User: How does this minibinder sit on a bacterial aldo/keto reductase family protein?
Target: MLLAEKLNFLQINYALNDRQAERRILPLARGCSVAVLINRPFGGGSLLRNFLRQPLPAWASEYDCTSWPQLLLKFCLSHPAVTCVIPGAGNPRHMLDNLQAGRGREADQSFRKRMVDLL
Starting binder: DEDARAAREVAELIFEYFREKIEKLRKLGDEEKARKIERLLSALERKVERGEATAKVLSESNRKLMLVLFKLKKKGGEALFGNKPSFVAV

The two are predicted to dock like this:
């Protein structure tokens, strides 16, 4: 039994460094109007740890982002097929930081290009 | 307490998002789903008022709310979400 049949949604891994879902699954879900919940938006943690060693890009503030988690979450949200993302924060302060990714200036194609260029 | 303040702010953002969705659901005629979401928000509100909104409570409440919302009728999905950015679930 597929979970999507009971809840009308699909859960799938998607992160800046793990974009396999863009090939078939995300376009298909969009075409079928299936809600998409993203898991593991920080690439299992290693993606985030690598970025945390670097200063936040100066342009992050143009999208109302103040942290690397916010940028990575906003990247996931920027895909038109994505309905929500589930980072799994362990405390309310991290939850509050993560929630900012869904607020402020909406990501556009320029945002996505800048994010991909960081790899 | 910083965690307690953050928990209240998290809850307020959850309330803001789902109250907007309640309005859209009523416009679409889905009163049953709107009332389910209202009941879940009221339950979360009571826990916040009691100082009981731990990270686990917030995450579980947010997940229940999202699951109710995502049980969409075939035609409701685009009208409900439109072009607005998706929500970051906790």
């Amino acid at each position: 039994m597929l979970l999507a049949e009971k809840l009308n949604f699909l859960q799938i891994n998607y992160a800046l460094n793990d974009r396999q879902a863009e090939r078939r699954i995300l376009p298909l879900a969009r075409g079928c109007s299936v809600a998409v919940l993203i898991n593991r938006p920080f690439g299992g943690g290693s993606l985030l740890r690598n970025f945390l060693r670097q200063p936040l890009p100066a342009w992050a503030s143009e999208y109302d982002c103040t942290s690397w988690p916010q940028l990575l979450l906003k990247f996931c949200l920027s895909h038109p097929a994505v309905t929500c993302v589930i980072p799994g924060a362990g405390n309310p302060r991290h939850m509050l930081d993560n929630l900012q990714a869904g607020r402020g200036r909406e990501a556009d194609q320029s945002f996505r290009k800048r994010m991909v260029d960081l790899l | 307490d910083e965690d307690a303040r953050a928990a209240r702010e998290v809850a307020e953002l959850i309330f803001e998002y789902f109250r907007e969705k309640i309005e859209k659901l009523r416009k679409l005629g889905d009163e049953e789903k709107a009332r389910k979401i209202e009941r879940l928000l009221s339950a979360l509100e009571r826990k916040v008022e009691r100082g009981e909104a731990t990270a686990k409570v917030l995450s579980e409440s947010n997940r229940k709310l999202m699951l109710v919302l995502f049980k969409l009728k075939k035609k409701g999905g685009e009208a409900l979400f439109g072009n607005k950015p998706s929500f970051v679930a906790v």

Expert: The binder's helix 1 lies along the target helix bearing P92, L96 and L99. Its helix 3 reaches from target M95 to the sheet around F9, A35 and L37, and its short strand, residues 87 to 89, pairs with the target backbone at T83 and V85. All structures and binding effects here are computed from modelled interfaces, not measured.

User: Binder V10 touches target M95, L96 and L99, and binder A89 pairs with V85. Do the mutations V10→A and A89→V weaken the interaction?

Expert: No, the predicted interaction tightens, and both carry forward. A10 touches only L96, while V89 keeps the pairing and adds target C84. Valine suits strands and alanine suits helices, so either could help.

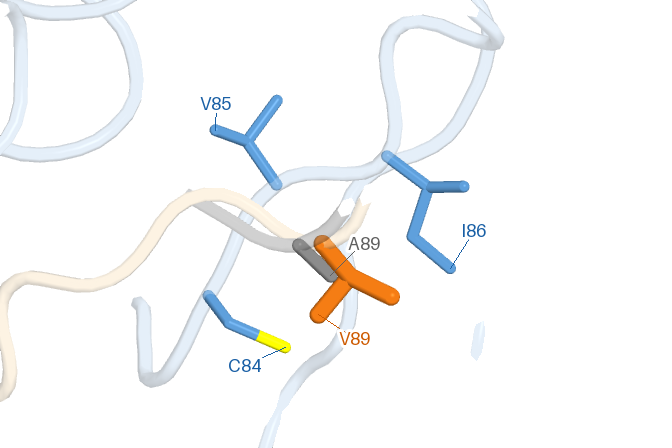
A89→V beside target C84, V85 and I86, with the old side chain gray, the new one orange and target residues blue. Each close-up shows one of several predicted models, with close polar atoms joined by dashes; the description keeps to bonds found in a majority of the models.

User: Binder L13 touches target L99 and R103; F70 covers F9, A35, L37, T83 and C84; V90 meets M95 and L99. Is L13→I, F70→I and V90→F predicted to improve on the best design so far?

Expert: Yes, and all three stay. I13 keeps the same partners and I70 gives up T83 and C84, while F90 adds target P87, A89 and N98. The ring plausibly fills space that valine leaves empty, though its contribution isn't isolated.

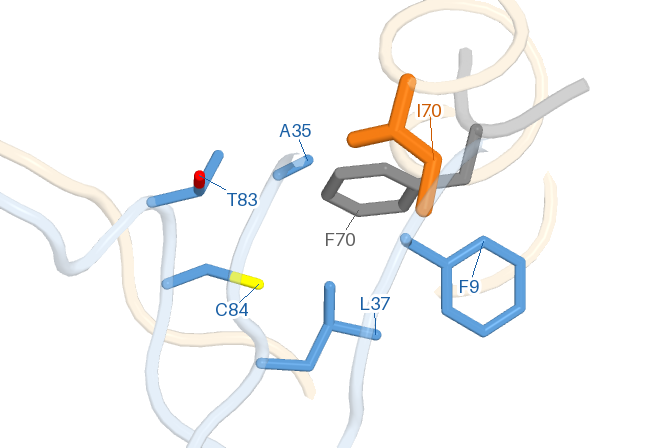
F70→I with target F9, A35, L37, T83 and C84.

User: Binder D3 forms a salt bridge with target R93, I13 touches L99 and R103, and F87 pairs with T83 and V85. How would D3→L, I13→N and F87→L change engagement?

Expert: Predicted engagement weakens sharply, so they are dropped. N13 hydrogen-bonds to target R103, but the salt bridge goes, and L87 packs around L77 and V85 without backbone pairing. Both losses may matter.

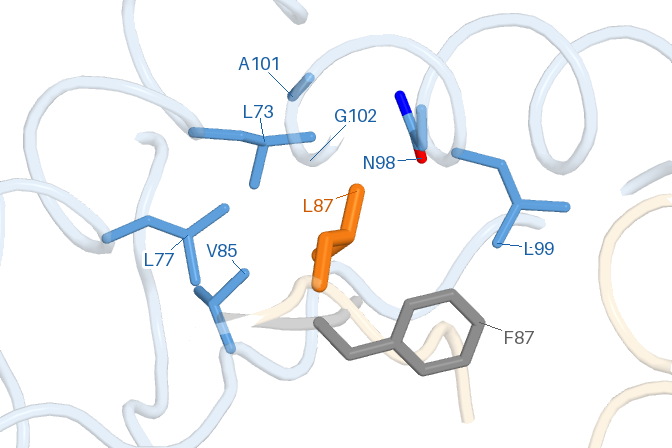
F87→L among target L77, V85, N98 and L99.

User: Binder I14 grazes target L99, and L58 rests on M95. Do I14→K and L58→F weaken the interaction?

Expert: Yes, greatly, in the prediction. K14 meets target L99 and F58 still meets M95, so the contacts explain little. A charge and a bulky ring may disturb how the binder's helices pack.

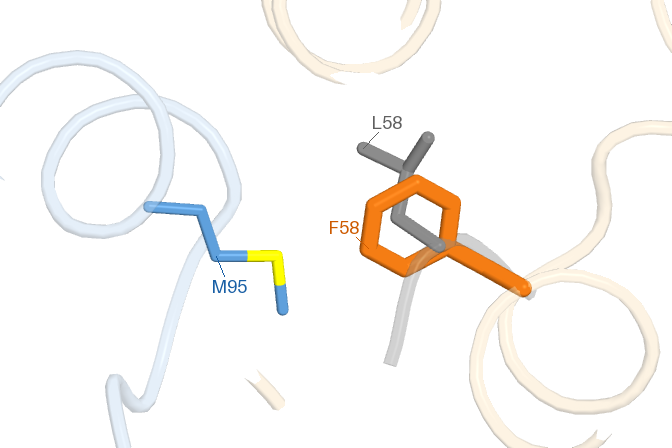
L58→F against target M95.

User: Binder A6 touches target P92, R93 and L96, E9 touches L96, and F90 spans P87 to L99. Would A6→Q, E9→L and F90→L be an improvement?

Expert: No, a predicted step backward. Q6 and L9 keep their partners, but L90 retains only target M95 and L99, and binder D3 loses its salt bridge. Leucine probably underfills the ring's site.

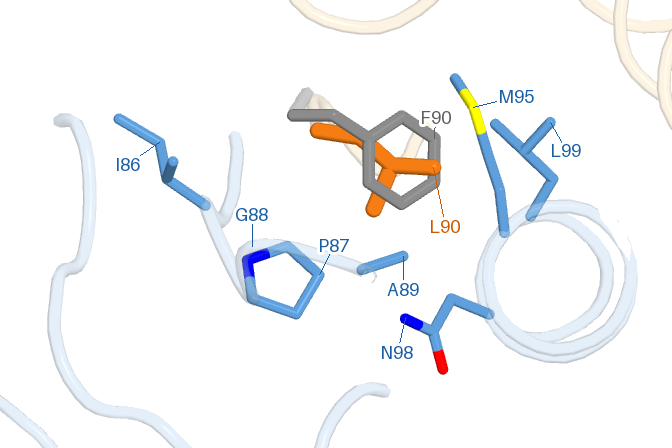
F90→L near target P87, A89, M95, N98 and L99.

User: Binder A10 touches target L96, R63 skims I86, and V88 sits among V85, P87, N98 and L99. What do A10→L, R63→Y and V88→I do to engagement?

Expert: They weaken it in the model, despite new contacts. L10 adds target P92, M95 and L99, Y63 hydrogen-bonds to Q11, and I88 reaches L73 and L77. The extra bulk may shift the binder, whose E16 loses a salt bridge to target R103.

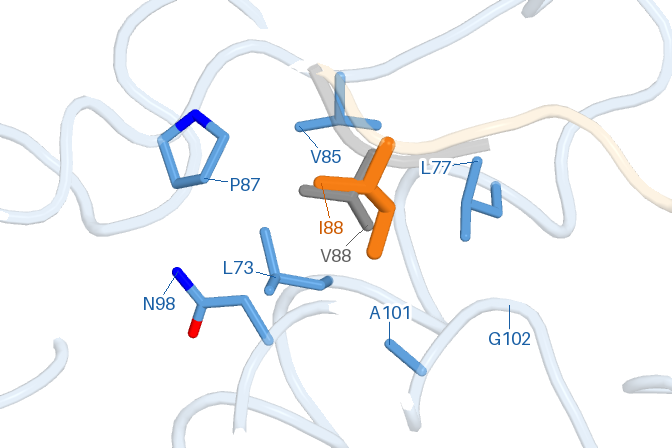
V88→I among target L73, L77, V85 and P87.

User: Binder D3 pairs with target R93, R63 lies near I86, and F87 bonds to the T83 and V85 backbone. Do D3→R, R63→K and F87→S loosen the interaction?

Expert: Yes, the predicted loss is large. R3 loses the salt bridge, K63 has no steady partner, and S87 bonds to the target's G102 backbone instead. Charge repulsion from R93 and a displaced strand are both plausible causes.

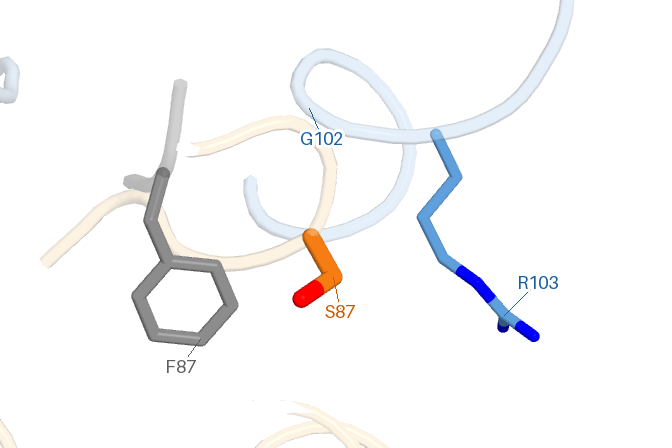
F87→S near target G102 and R103, with the old binder laid onto the new pose.

User: Binder L58 rests on target M95, S59 brushes it, and V88 touches V85, P87, N98 and L99. Does L58→M, S59→D and V88→A beat the best design so far?

Expert: No, it is predicted to fall behind. M58 keeps target M95, and D59 bonds to the target's A89 backbone. A88 bonds to V85 in place of binder F87 but loses valine's packing, suggesting an underfilled pocket.

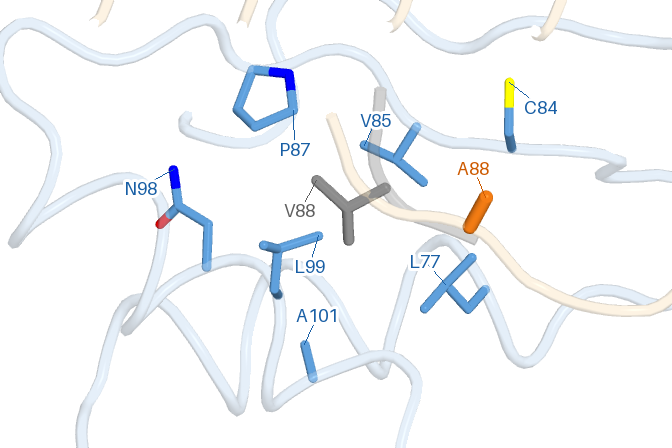
V88→A among target V85, P87, N98 and L99.

User: Binder S59 brushes target M95, K73 has no steady partner, and V89 touches C84 and pairs with V85. How would S59→K, K73→Y and V89→A affect engagement?

Expert: Predicted engagement strengthens, making this the best design so far. K59 packs on target M95, Y73 reaches A35, and A89 keeps the backbone pairing. The added packing along helix 3 may be responsible, and valine at 89 appears dispensable.

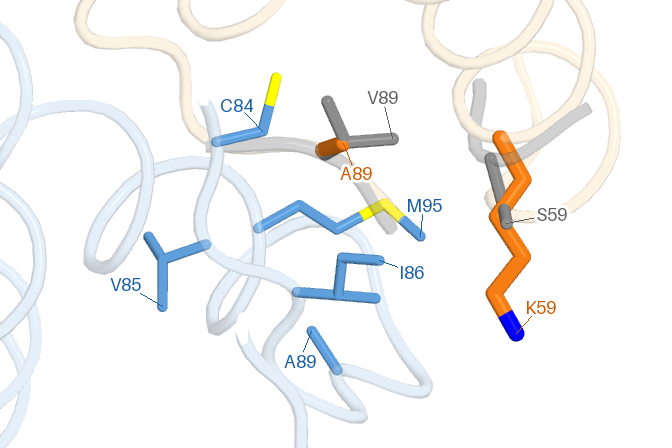
V89→A and S59→K with target C84, V85, I86 and M95.

User: Binder A6 touches target P92, R93 and L96, and K74 bonds to the target's K6 backbone. Do A6→N and K74→Q weaken the interaction?

Expert: No, it is essentially unaffected in the prediction, and neither is kept. N6 holds the same partners, and Q74 switches to target N8. Binder D3 loses its salt bridge, so that bridge seems not to be essential.

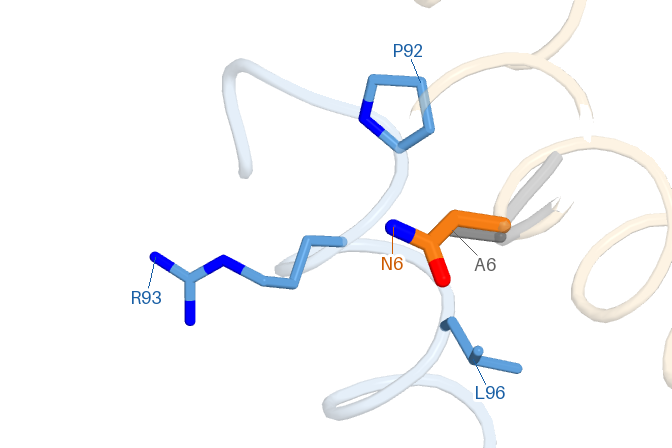
A6→N beside target P92, R93 and L96.

User: Binder D3 touches target P92 and pairs with R93, while V88 meets P87, N98 and L99. Are D3→K and V88→L an improvement?

Expert: No, a large predicted step backward. K3 barely reaches target P92, and L88 trades P87 for L73, L77 and V85. Lysine may be repelled by R93, and leucine may fit the pocket poorly.

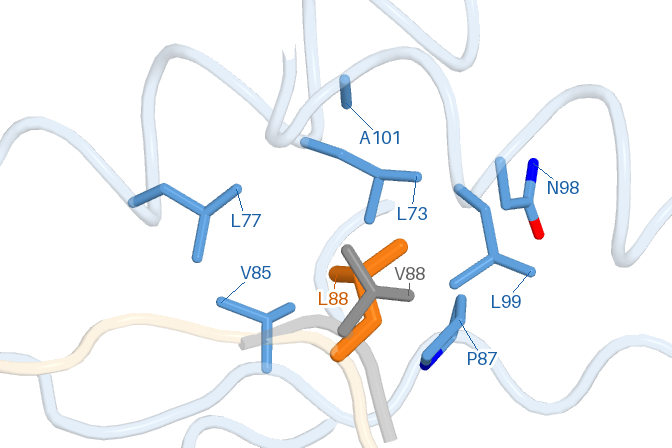
V88→L among target L73, L77, V85 and P87.

User: Binder E9 touches target L96, P85 rests on T83, and F87 touches C84 while pairing with T83 and V85. How do E9→W, P85→F and F87→M change engagement?

Expert: Modelled engagement weakens. All three keep their partners, but binder K84 loses its bond to the target's V82 backbone. Removing proline may loosen the loop, though the contacts don't settle it.

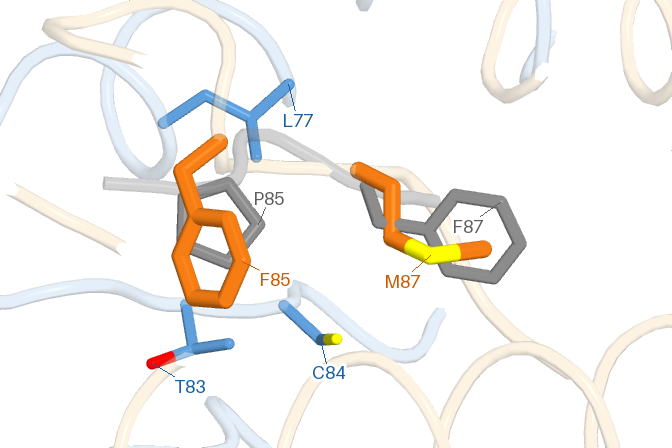
F87→M and P85→F beside target L77, T83 and C84.

User: Binder S86 skims target L77, T83 and G102, F87 pairs with T83 and V85, and A89 with V85. Do S86→T, F87→L and A89→Y weaken the interaction?

Expert: Yes, it is predicted to weaken. T86 bonds to target G102 and Y89 packs on C84 and I86, but L87 again lacks backbone pairing. The new contacts apparently cannot offset a less well anchored strand.

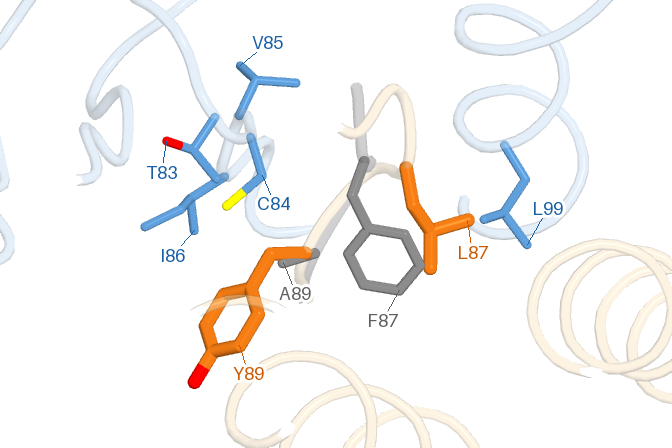
A89→Y and F87→L with target T83, C84, V85, I86 and L99.

User: Binder I70 covers target F9, A35 and L37, K84 bonds to the L77 and V82 backbone, and P85 rests on T83. Would I70→A, K84→L and P85→G improve on the best design so far?

Expert: No, a predicted setback. A70 keeps only target F9, L84 loses both hydrogen bonds, and G85 barely reaches T83. Lost hydrophobic cover and a floppier, untethered loop could each contribute.

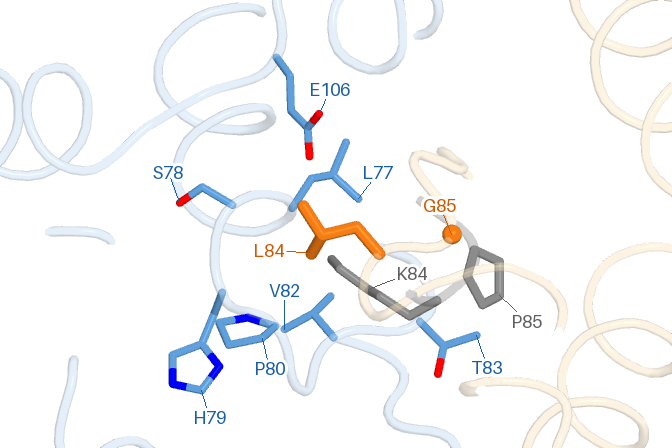
K84→L and P85→G near target L77, P80, V82 and T83.

User: Binder E9 touches target L96, Y73 touches A35, and K74 bonds to the K6 backbone. How would E9→S, Y73→F and K74→N alter engagement?

Expert: Predicted engagement is about unchanged, so none is adopted. S9 keeps target L96, F73 spreads onto S33, V34 and T83, and N74 bonds to the N8 and S33 backbone. These peripheral positions seem tolerant.

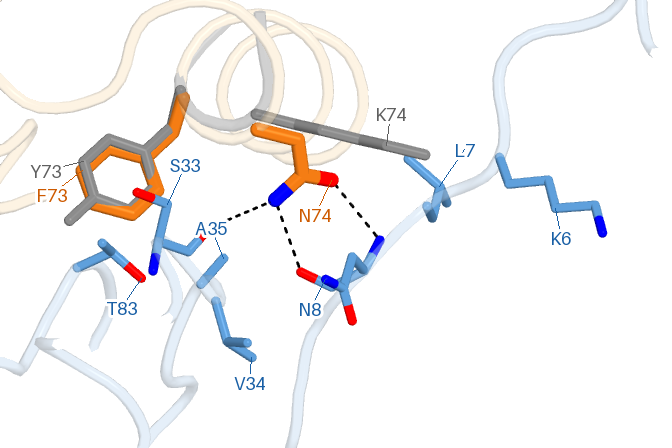
K74→N and Y73→F with target K6, N8, S33 and A35.

User: Binder A7 touches target P92, L67 grazes L7, and F90 contacts P87, A89, M95, N98 and L99. Do A7→K, L67→F and F90→W weaken the interaction?

Expert: Yes, according to the prediction. K7 keeps target P92 and F67 gains F9, but W90 holds only M95 and L99. Like leucine, tryptophan seems to match this site less well than phenylalanine.

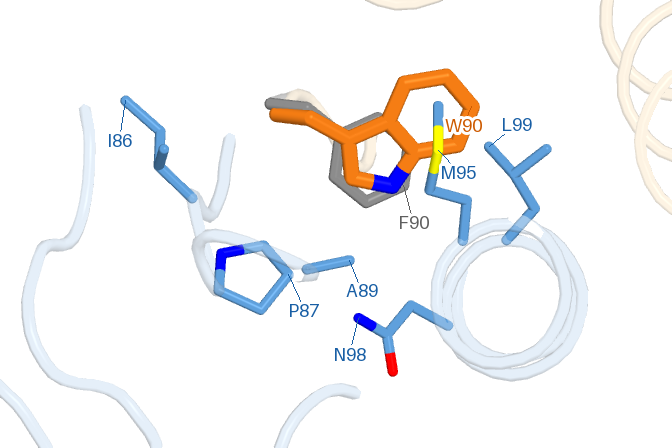
F90→W near target P87, A89, M95, N98 and L99.

User: Binder E2 barely reaches target R93, and V88 meets P87, N98 and L99. Are E2→W and V88→W an improvement?

Expert: No, they are predicted to be far worse. W2 packs on target R93 and W88 adds L77, C84, V85 and A101, but helix 3 loses contacts with L7, A35 and M95. The large ring at 88 may lever the binder out of place.

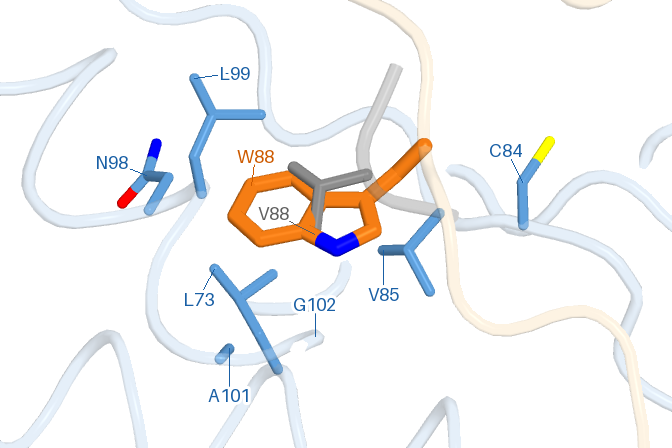
V88→W among target C84, V85, N98, L99 and A101.

User: Which design comes out best, and what does this target want?

Expert: The design from trial 9, carrying V10→A, L13→I, S59→K, F70→I, K73→Y and V90→F. It is predicted to be far better than the start, with a confidently modelled interface.
Final binder: DEDARAAREAAEIIFEYFREKIEKLRKLGDEEKARKIERLLSALERKVERGEATAKVLKESNRKLMLVLIKLYKKGGEALFGNKPSFVAF

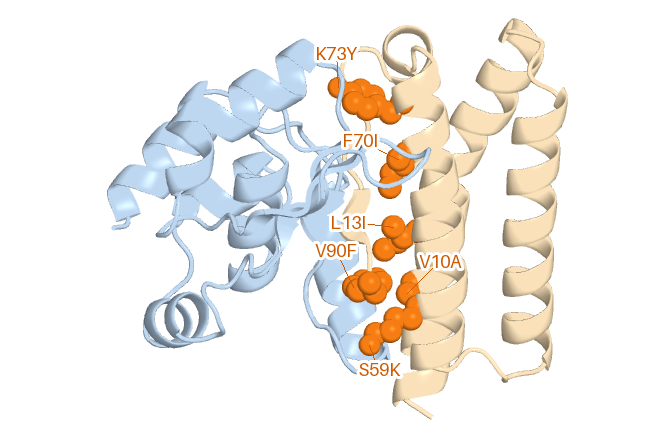
The final complex, with the target pale blue, the binder pale orange and side chains that differ from the start as orange spheres.

Although mutations come in groups, leaving individual roles uncertain, the predictions favor a binder strand paired with target T83 and V85. It carries phenylalanine at 87 and valine at 88, followed by phenylalanine at 90 against target P87, M95 and L99. Binder K84 and P85 appear to steady the loop leading into it.

They also favor a small residue at binder position 10, aliphatic side chains at 13, 14 and 58 against target L99 and M95, and isoleucine at 70 over F9, A35 and L37. Aspartate suits position 3 near target R93, while lysine at 59 and an aromatic at 73 may add useful packing.

The predictions argue against positive charge at binder position 3, replacing F87, and resizing V88 or F90. Extra bulk often adds contacts without improving predicted binding, so fit appears to matter most.